Q: Which surface of the target does this binder cover? The target is a bacterial DUF7716 domain-containing protein, and the binder is a nanobody.

Target: MIKFIGIKNLIDSKENLSDYGFIYTLRNDDVETREGLLKCTFLLPENENDELLIESNKDYKNWLESPTFTDVVNNYMENHSDAATHSLINAVLHYWNHDDFLD

Starting nanobody: EVQLVESGGGVVQPGRSLRLSCAASGFTFSNSEKHWVRQAPGKGLEWIGNILGDGTIKYNPSLKSLVTISRDDSTNTLYLQMNSLRAEDTAIYYCARWDEIGPVISELYWGKGTLVTVSS

Modelled complex:
């Protein structure tokens, strides 16, 4: 299982994320604001033991599917050369709130 | 190379006690969060508890009266004390441990497990 602190580090590692399954956060993490996402703990299972551990423990919650997160970021970058981190975070929050890509 | 090696498993009679060990080597941080988990035959994983870097211990509430987690930082070893063992405690017992692989990136490593069989 891999852990990232803050969404900036998750964005910076997008090419190395799993192409299936959920990204998880701590249950009390705020995933609905930019300030919250900058402080979240993001957890990515790498094997069945990781997934079963997450499912057996109530301290975790699912967030976005890993390929969905990568697609949201890549879609925004395709339409905005040299996008700043804050703009990529806004694209993620837009998808979370609307189930639609921000162009 | 990161390694976790559990030991102390075997066949024990019901009502006996057993202490499992997890020896760690190759980890960057000695104060990482550590877990005990088990898997009974034909079942999913059951989280037993953890010990945080600061020494704070949390237990699965259903197991809290049966188990004690401790560590020896001088030997980099994690312990699980189990008391009043029952047939349903038969499982493969795993340790799992976080290590930092970058300033803001950590990875959870698993041991190979040690089998405990509680049988009369």
């Amino acid at each position: 299982m891999i852990k990232f602190i803050g969404i900036k580090n998750l964005i910076d590692s997008k090419e190395n994320l799993s192409d299936y399954g959920f990204i998880y956060t701590l249950r009390n993490d705020d995933v609905e604001t930019r300030e919250g996402l900058l402080k979240c703990t993001f957890l990515l299972p790498e094997n069945e033991n990781d997934e079963l551990l997450i499912e057996s423990n109530k301290d975790y919650k699912n967030w976005l599917e890993s390929p969905t997160f990568t697609d949201v970021v890549n879609n925004y970058m395709e339409n905005h050369s040299d996008a700043a981190t804050h703009s990529l975070i806004n694209a993620v929050l837009h998808y979370w709130n609307h189930d639609d890509f921000l162009d | 190379e990161v390694q976790l090696v559990e030991s102390g498993g075997g066949v024990v009679q019901p009502g006996r006690s057993l202490r499992l060990s997890c020896a760690a080597s190759g980890f960057t941080f000695s104060n990482s969060e550590k877990h005990w988990v088990r898997q009974a035959p034909g079942k999913g994983l059951e989280w037993i508890g953890n010990i945080l870097g600061d020494g704070t211990i949390k237990y699965n509430p259903s197991l809290k009266s049966l188990v004690t987690i401790s560590r020896d930082d001088s030997t980099n070893t994690l312990y699980l004390q189990m008391n009043s063992l029952r047939a349903e405690d038969t499982a493969i017992y795993y340790c799992a441990r976080w290590d930092e692989i970058g300033p803001v990136i950590s990875e959870l490593y698993w041991g190979k497990g040690t089998l405990v069989t509680v049988s009369s």

A: It covers the target's N-terminal strand and a nearby helical patch. The binder's CDR3 runs along that strand, with V104, S106 and L108 making backbone hydrogen bonds to target I5, K3 and M1. Framework residues L45, W47 and W110 cover the helix around target N49 to L53, and K58 in CDR2 forms a salt bridge with target D59. Numbering is sequential along each chain, not an antibody scheme. All structures and binding effects here are computed, not measured.

Q: What does E107→G do in the first round?

A: It ranks far worse than the parent, the best design so far. This CDR3 glutamate lies against target I2, close to the like charge of target E46. Glycine removes that repulsion, yet the binder can no longer be placed reliably. Losing the side chain and loosening the backbone probably cost more than the relief is worth.

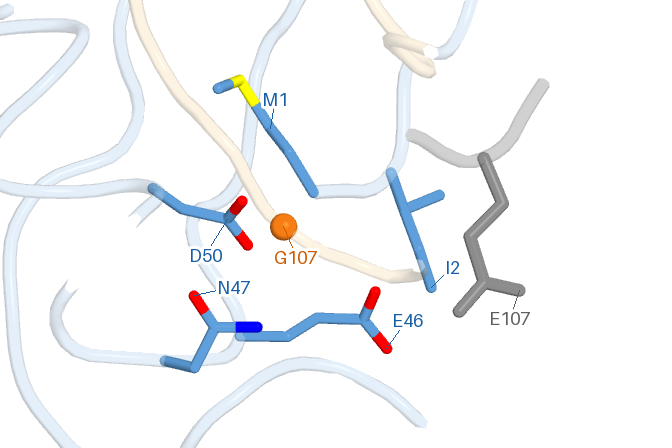
E107→G laid onto the parent's pose near target I2 and E46, with the old side chain gray, the new one orange and target residues blue. Each close-up shows one of several predicted models, with close polar atoms joined by dashes; only those that persist from model to model count as bonds in the text.

Q: And I105→P/L108→N?

A: The pair is computed to be strongly unfavorable. In the parent, I105 rests on target F4 and L108 on target M1; the variant has no dependable pose. Proline suits strands poorly and asparagine gives up a hydrophobic contact, so either could be responsible.

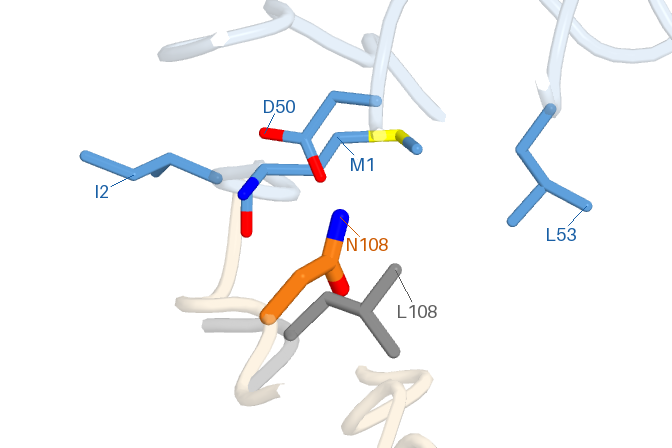
L108→N laid onto the parent's pose, with target M1, D50 and L53.

Q: How does S106→D fare?

A: It ranks much worse. The serine pairs with the backbone of target K3 and lies against that residue. An acid beside a lysine looks attractive, but the predicted binding mode becomes uncertain, and the contacts do not say why.

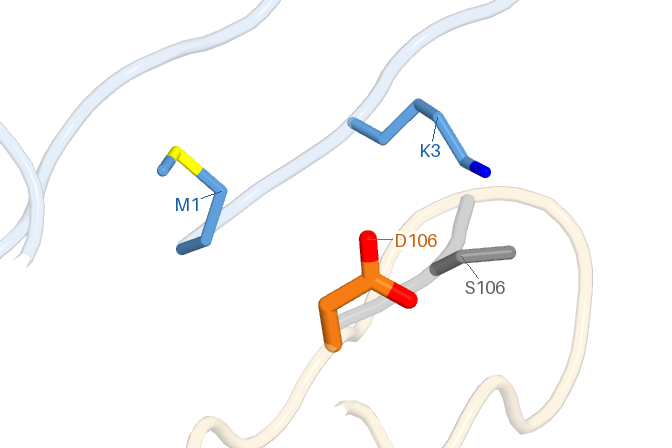
S106→D beside target M1 and K3.

Q: What about L108→R?

A: This edit is computed to be highly unfavorable. Leucine offers a nonpolar partner to target M1, whereas with arginine no clear complex emerges. A long, charged side chain probably matches the methionine poorly.

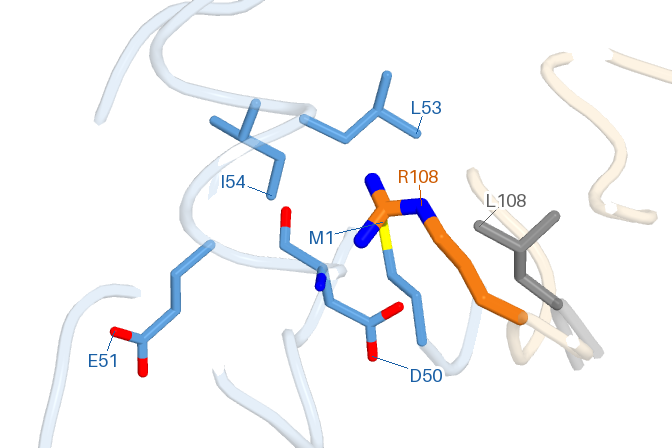
L108→R laid onto the parent's pose, near target M1, D50 and L53.

Q: What comes of K34→Q/W98→E?

A: It ranks far below the parent. Binder K34, in CDR1, has no consistent target contact, while W98, in CDR3, lies against target M1, K3 and L43. The variant's placement is unresolved. Losing the aromatic surface is the likelier cause, though the pair cannot establish that.

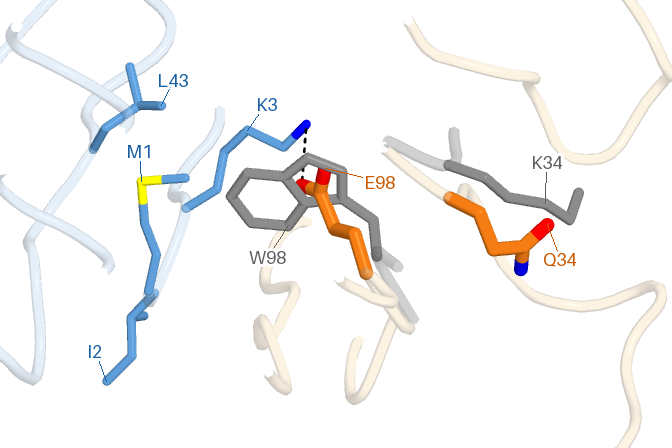
K34→Q/W98→E with target M1, K3 and L43.

Q: And E107→D/L108→F?

A: These edits rank much worse too, leaving no trustworthy pose. Aspartate keeps the negative charge near target E46 with less reach toward I2, and phenylalanine brings a rigid ring to the position facing target M1. Their effects cannot be separated.

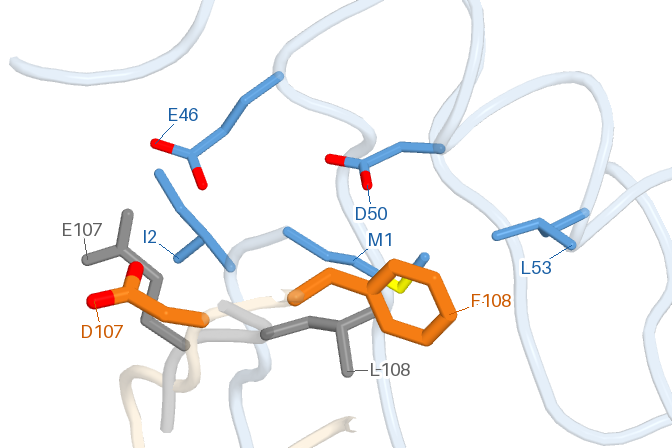
E107→D/L108→F with target M1, I2 and E46.

Q: How does I105→F compare?

A: It ranks worse, though less drastically. The ring keeps isoleucine's contact with target F4 and also reaches target I2. Touching more is not necessarily fitting better, and this site may prefer a smaller, β-branched residue, the kind that suits strands.

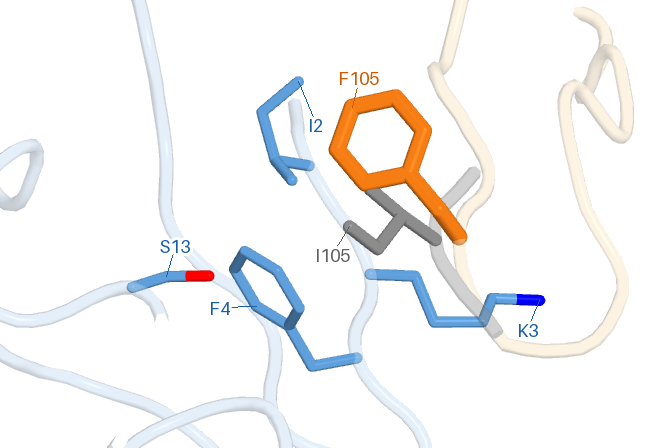
I105→F beside target I2 and F4.

Q: What does W98→K do?

A: It is computed to be very unfavorable. Tryptophan's contacts with target M1, K3 and L43 give way to an uncertain pose. Lysine lacks the flat ring and would put a positive charge near target K3, both plausible costs. The starting design remains the parent.

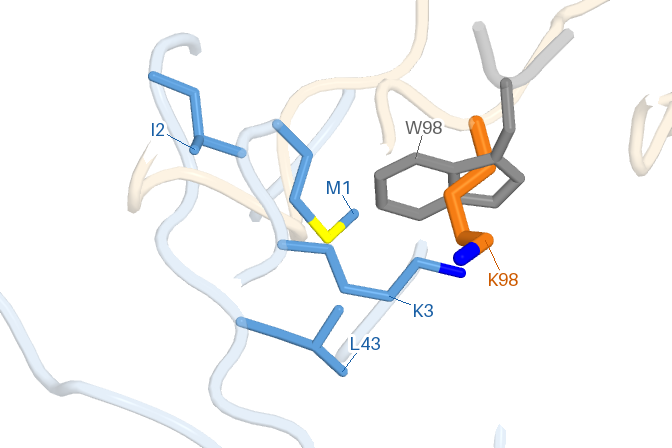
W98→K laid onto the parent's pose, with target M1, K3 and L43.

Q: What happens with V104→G?

A: It ranks better and becomes the parent. Glycine keeps the backbone hydrogen bond to target I5 but drops valine's contact with target N9, and binder E107 loses its contact with target I2. Those losses do not explain a gain. Perhaps glycine lets CDR3 meet the strand with less strain.

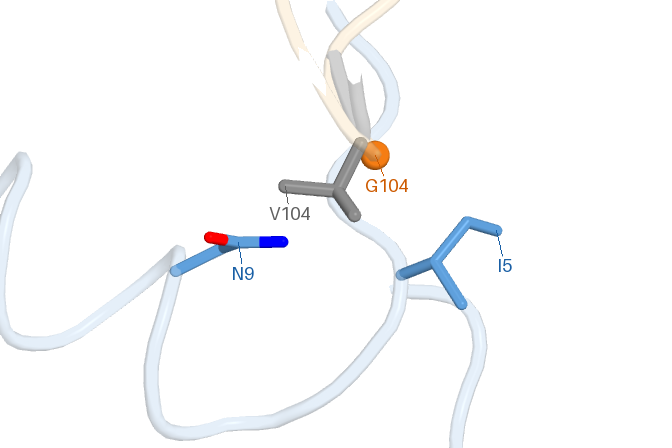
V104→G beside target I5 and N9.

Q: And I105→V on that parent?

A: The ranking is about the same, so isoleucine stays. In this parent it touches target I2 and F4, while the shorter valine touches only F4. The I2 contact appears dispensable at this position.

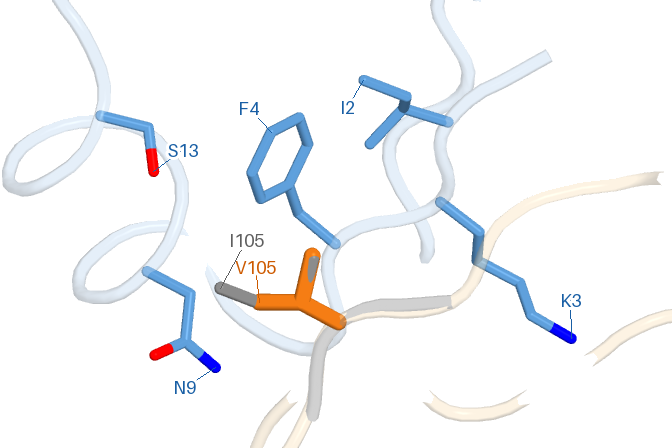
I105→V with target I2, F4 and N9.

Q: How about L108→V?

A: It ranks far worse. Leucine both hydrogen-bonds through its backbone to target M1 and nestles against it; with valine, the complex is poorly defined. Since valine is also hydrophobic, leucine's length and shape seem to matter.

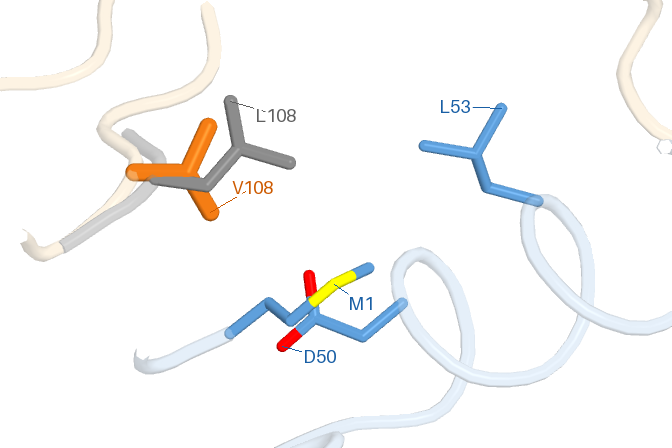
L108→V near target M1, D50 and L53.

Q: What does G104→F/I105→V give?

A: It is computed to be roughly neutral, and the parent stays. F104 keeps the backbone bond to target I5 and adds contacts with target I5 and N9, while V105 again keeps target F4 and loses I2. Position 104 evidently has room for a ring, so small size alone is unlikely to explain glycine's advantage over valine.

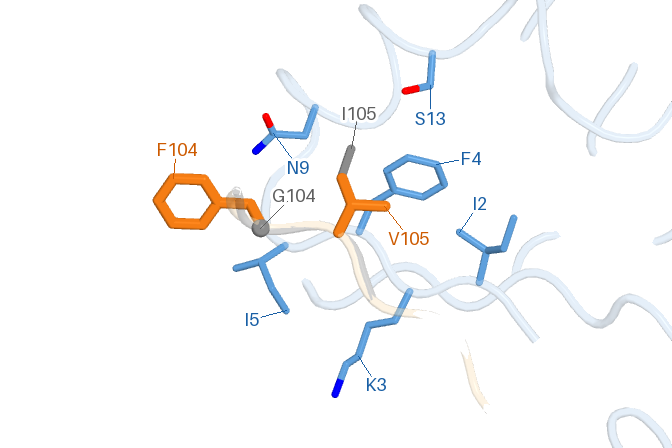
G104→F/I105→V with target F4, I5 and N9.

Q: And I101→L/E107→R?

A: The pair is computed to be favorable, and both edits carry forward. Where glutamate faced a like charge, arginine lies along target E46 and forms a salt bridge with it. Binder I105 also gains a contact with target N9. CDR3 position 101 only grazes target I2 before and after, so the charge reversal is the more plausible cause, although it is not tested alone.

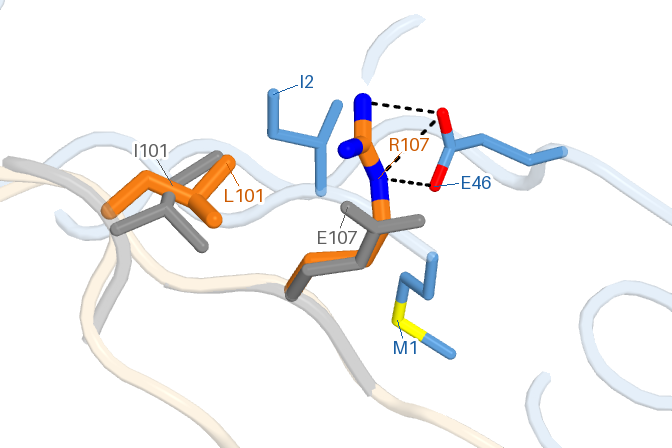
I101→L/E107→R with target M1, I2 and E46.

Q: What does S106→D do in this background?

A: It ranks about level with the parent and is not kept. Aspartate preserves the backbone bond to target K3 and adds side-chain contact and a salt bridge with it, for no net gain. Stripping water from the charges may offset their attraction. The same edit is strongly unfavorable in the starting design, so its effect depends on the surrounding loop.

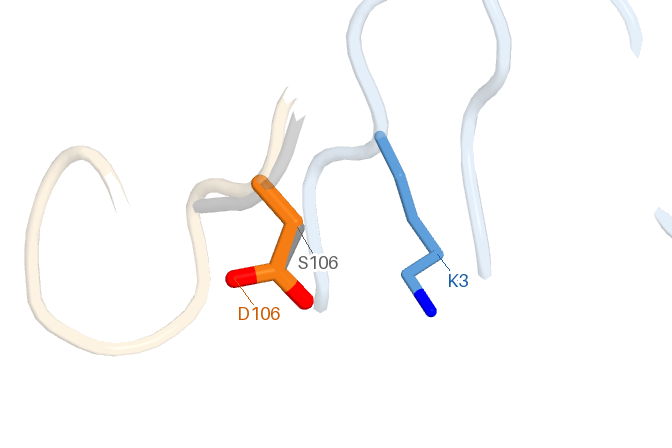
S106→D beside target K3.

Q: How does W98→F fare?

A: It ranks better, giving a new parent. Phenylalanine keeps the contact with target K3 but gives up M1 and L43. Elsewhere, binder E33 in CDR1 gains a salt bridge with target K3, binder W47 gains contacts with target L53 and S56, and binder L45 loses one with L53. The smaller ring may let the nanobody settle differently while still supporting the lysine's hydrocarbon stem.

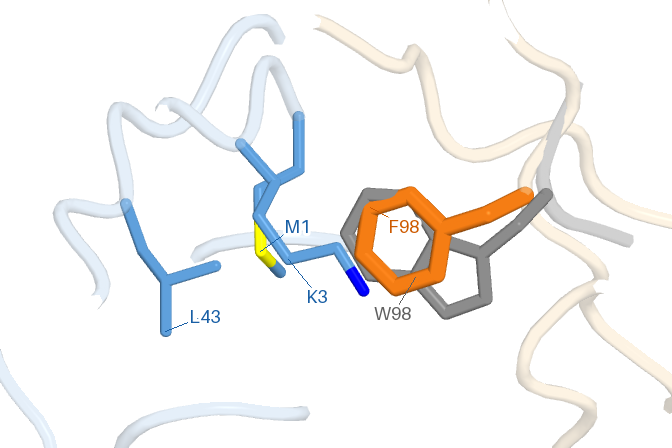
W98→F with target M1, K3 and L43.

Q: And I105→V now?

A: The ranking hardly moves, and isoleucine is retained. Both side chains touch target F4 and N9, consistent with either β-branched residue serving here.

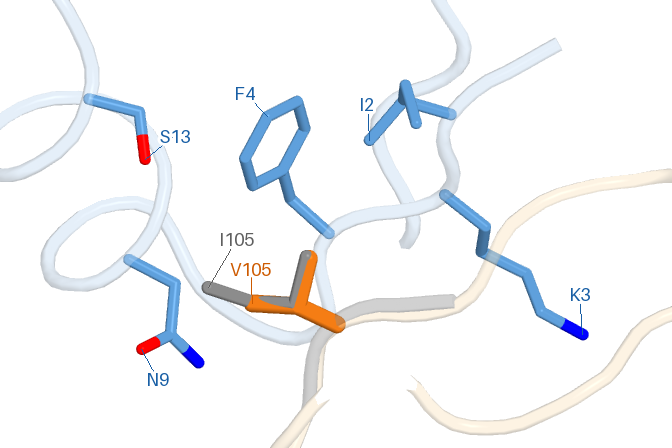
I105→V near target F4, N9 and S13.

Q: Which design ranks best overall?

A: The one carrying W98→F/I101→L/V104→G/E107→R. It ranks far better than the start, and its interface is predicted with confidence.

Final nanobody: EVQLVESGGGVVQPGRSLRLSCAASGFTFSNSEKHWVRQAPGKGLEWIGNILGDGTIKYNPSLKSLVTISRDDSTNTLYLQMNSLRAEDTAIYYCARFDELGPGISRLYWGKGTLVTVSS

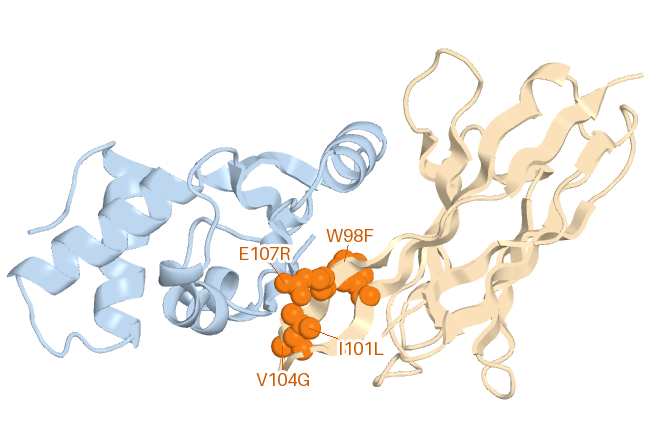
The whole final complex, with the target pale blue, the binder pale orange and side chains that differ from the start as orange spheres.

Q: What does this target want from a binder?

A: The predictions favor a CDR3 that pairs with the target's first strand, through backbone bonds from binder 104, 106 and 108 to target I5, K3 and M1. Along it, they favor glycine over valine at 104, isoleucine or valine at 105 against target F4, and leucine at 108 against target M1. Serine suffices at 106, and arginine at 107 appears to suit target E46.

Around that strand, they favor phenylalanine at 98 against target K3, with binder E33 and K58 supplying opposite charges to target K3 and D59. The hydrophobic framework residues L45, W47 and W110 cover the helical patch, with W110 hydrogen-bonding to target D50, though no round tests them.

The predictions argue against lysine at 98, phenylalanine at 105, glycine at 107, and arginine or valine at 108. Aspartate at 106 is neutral at best, so an added contact, even a salt bridge, is not enough reason to expect tighter binding.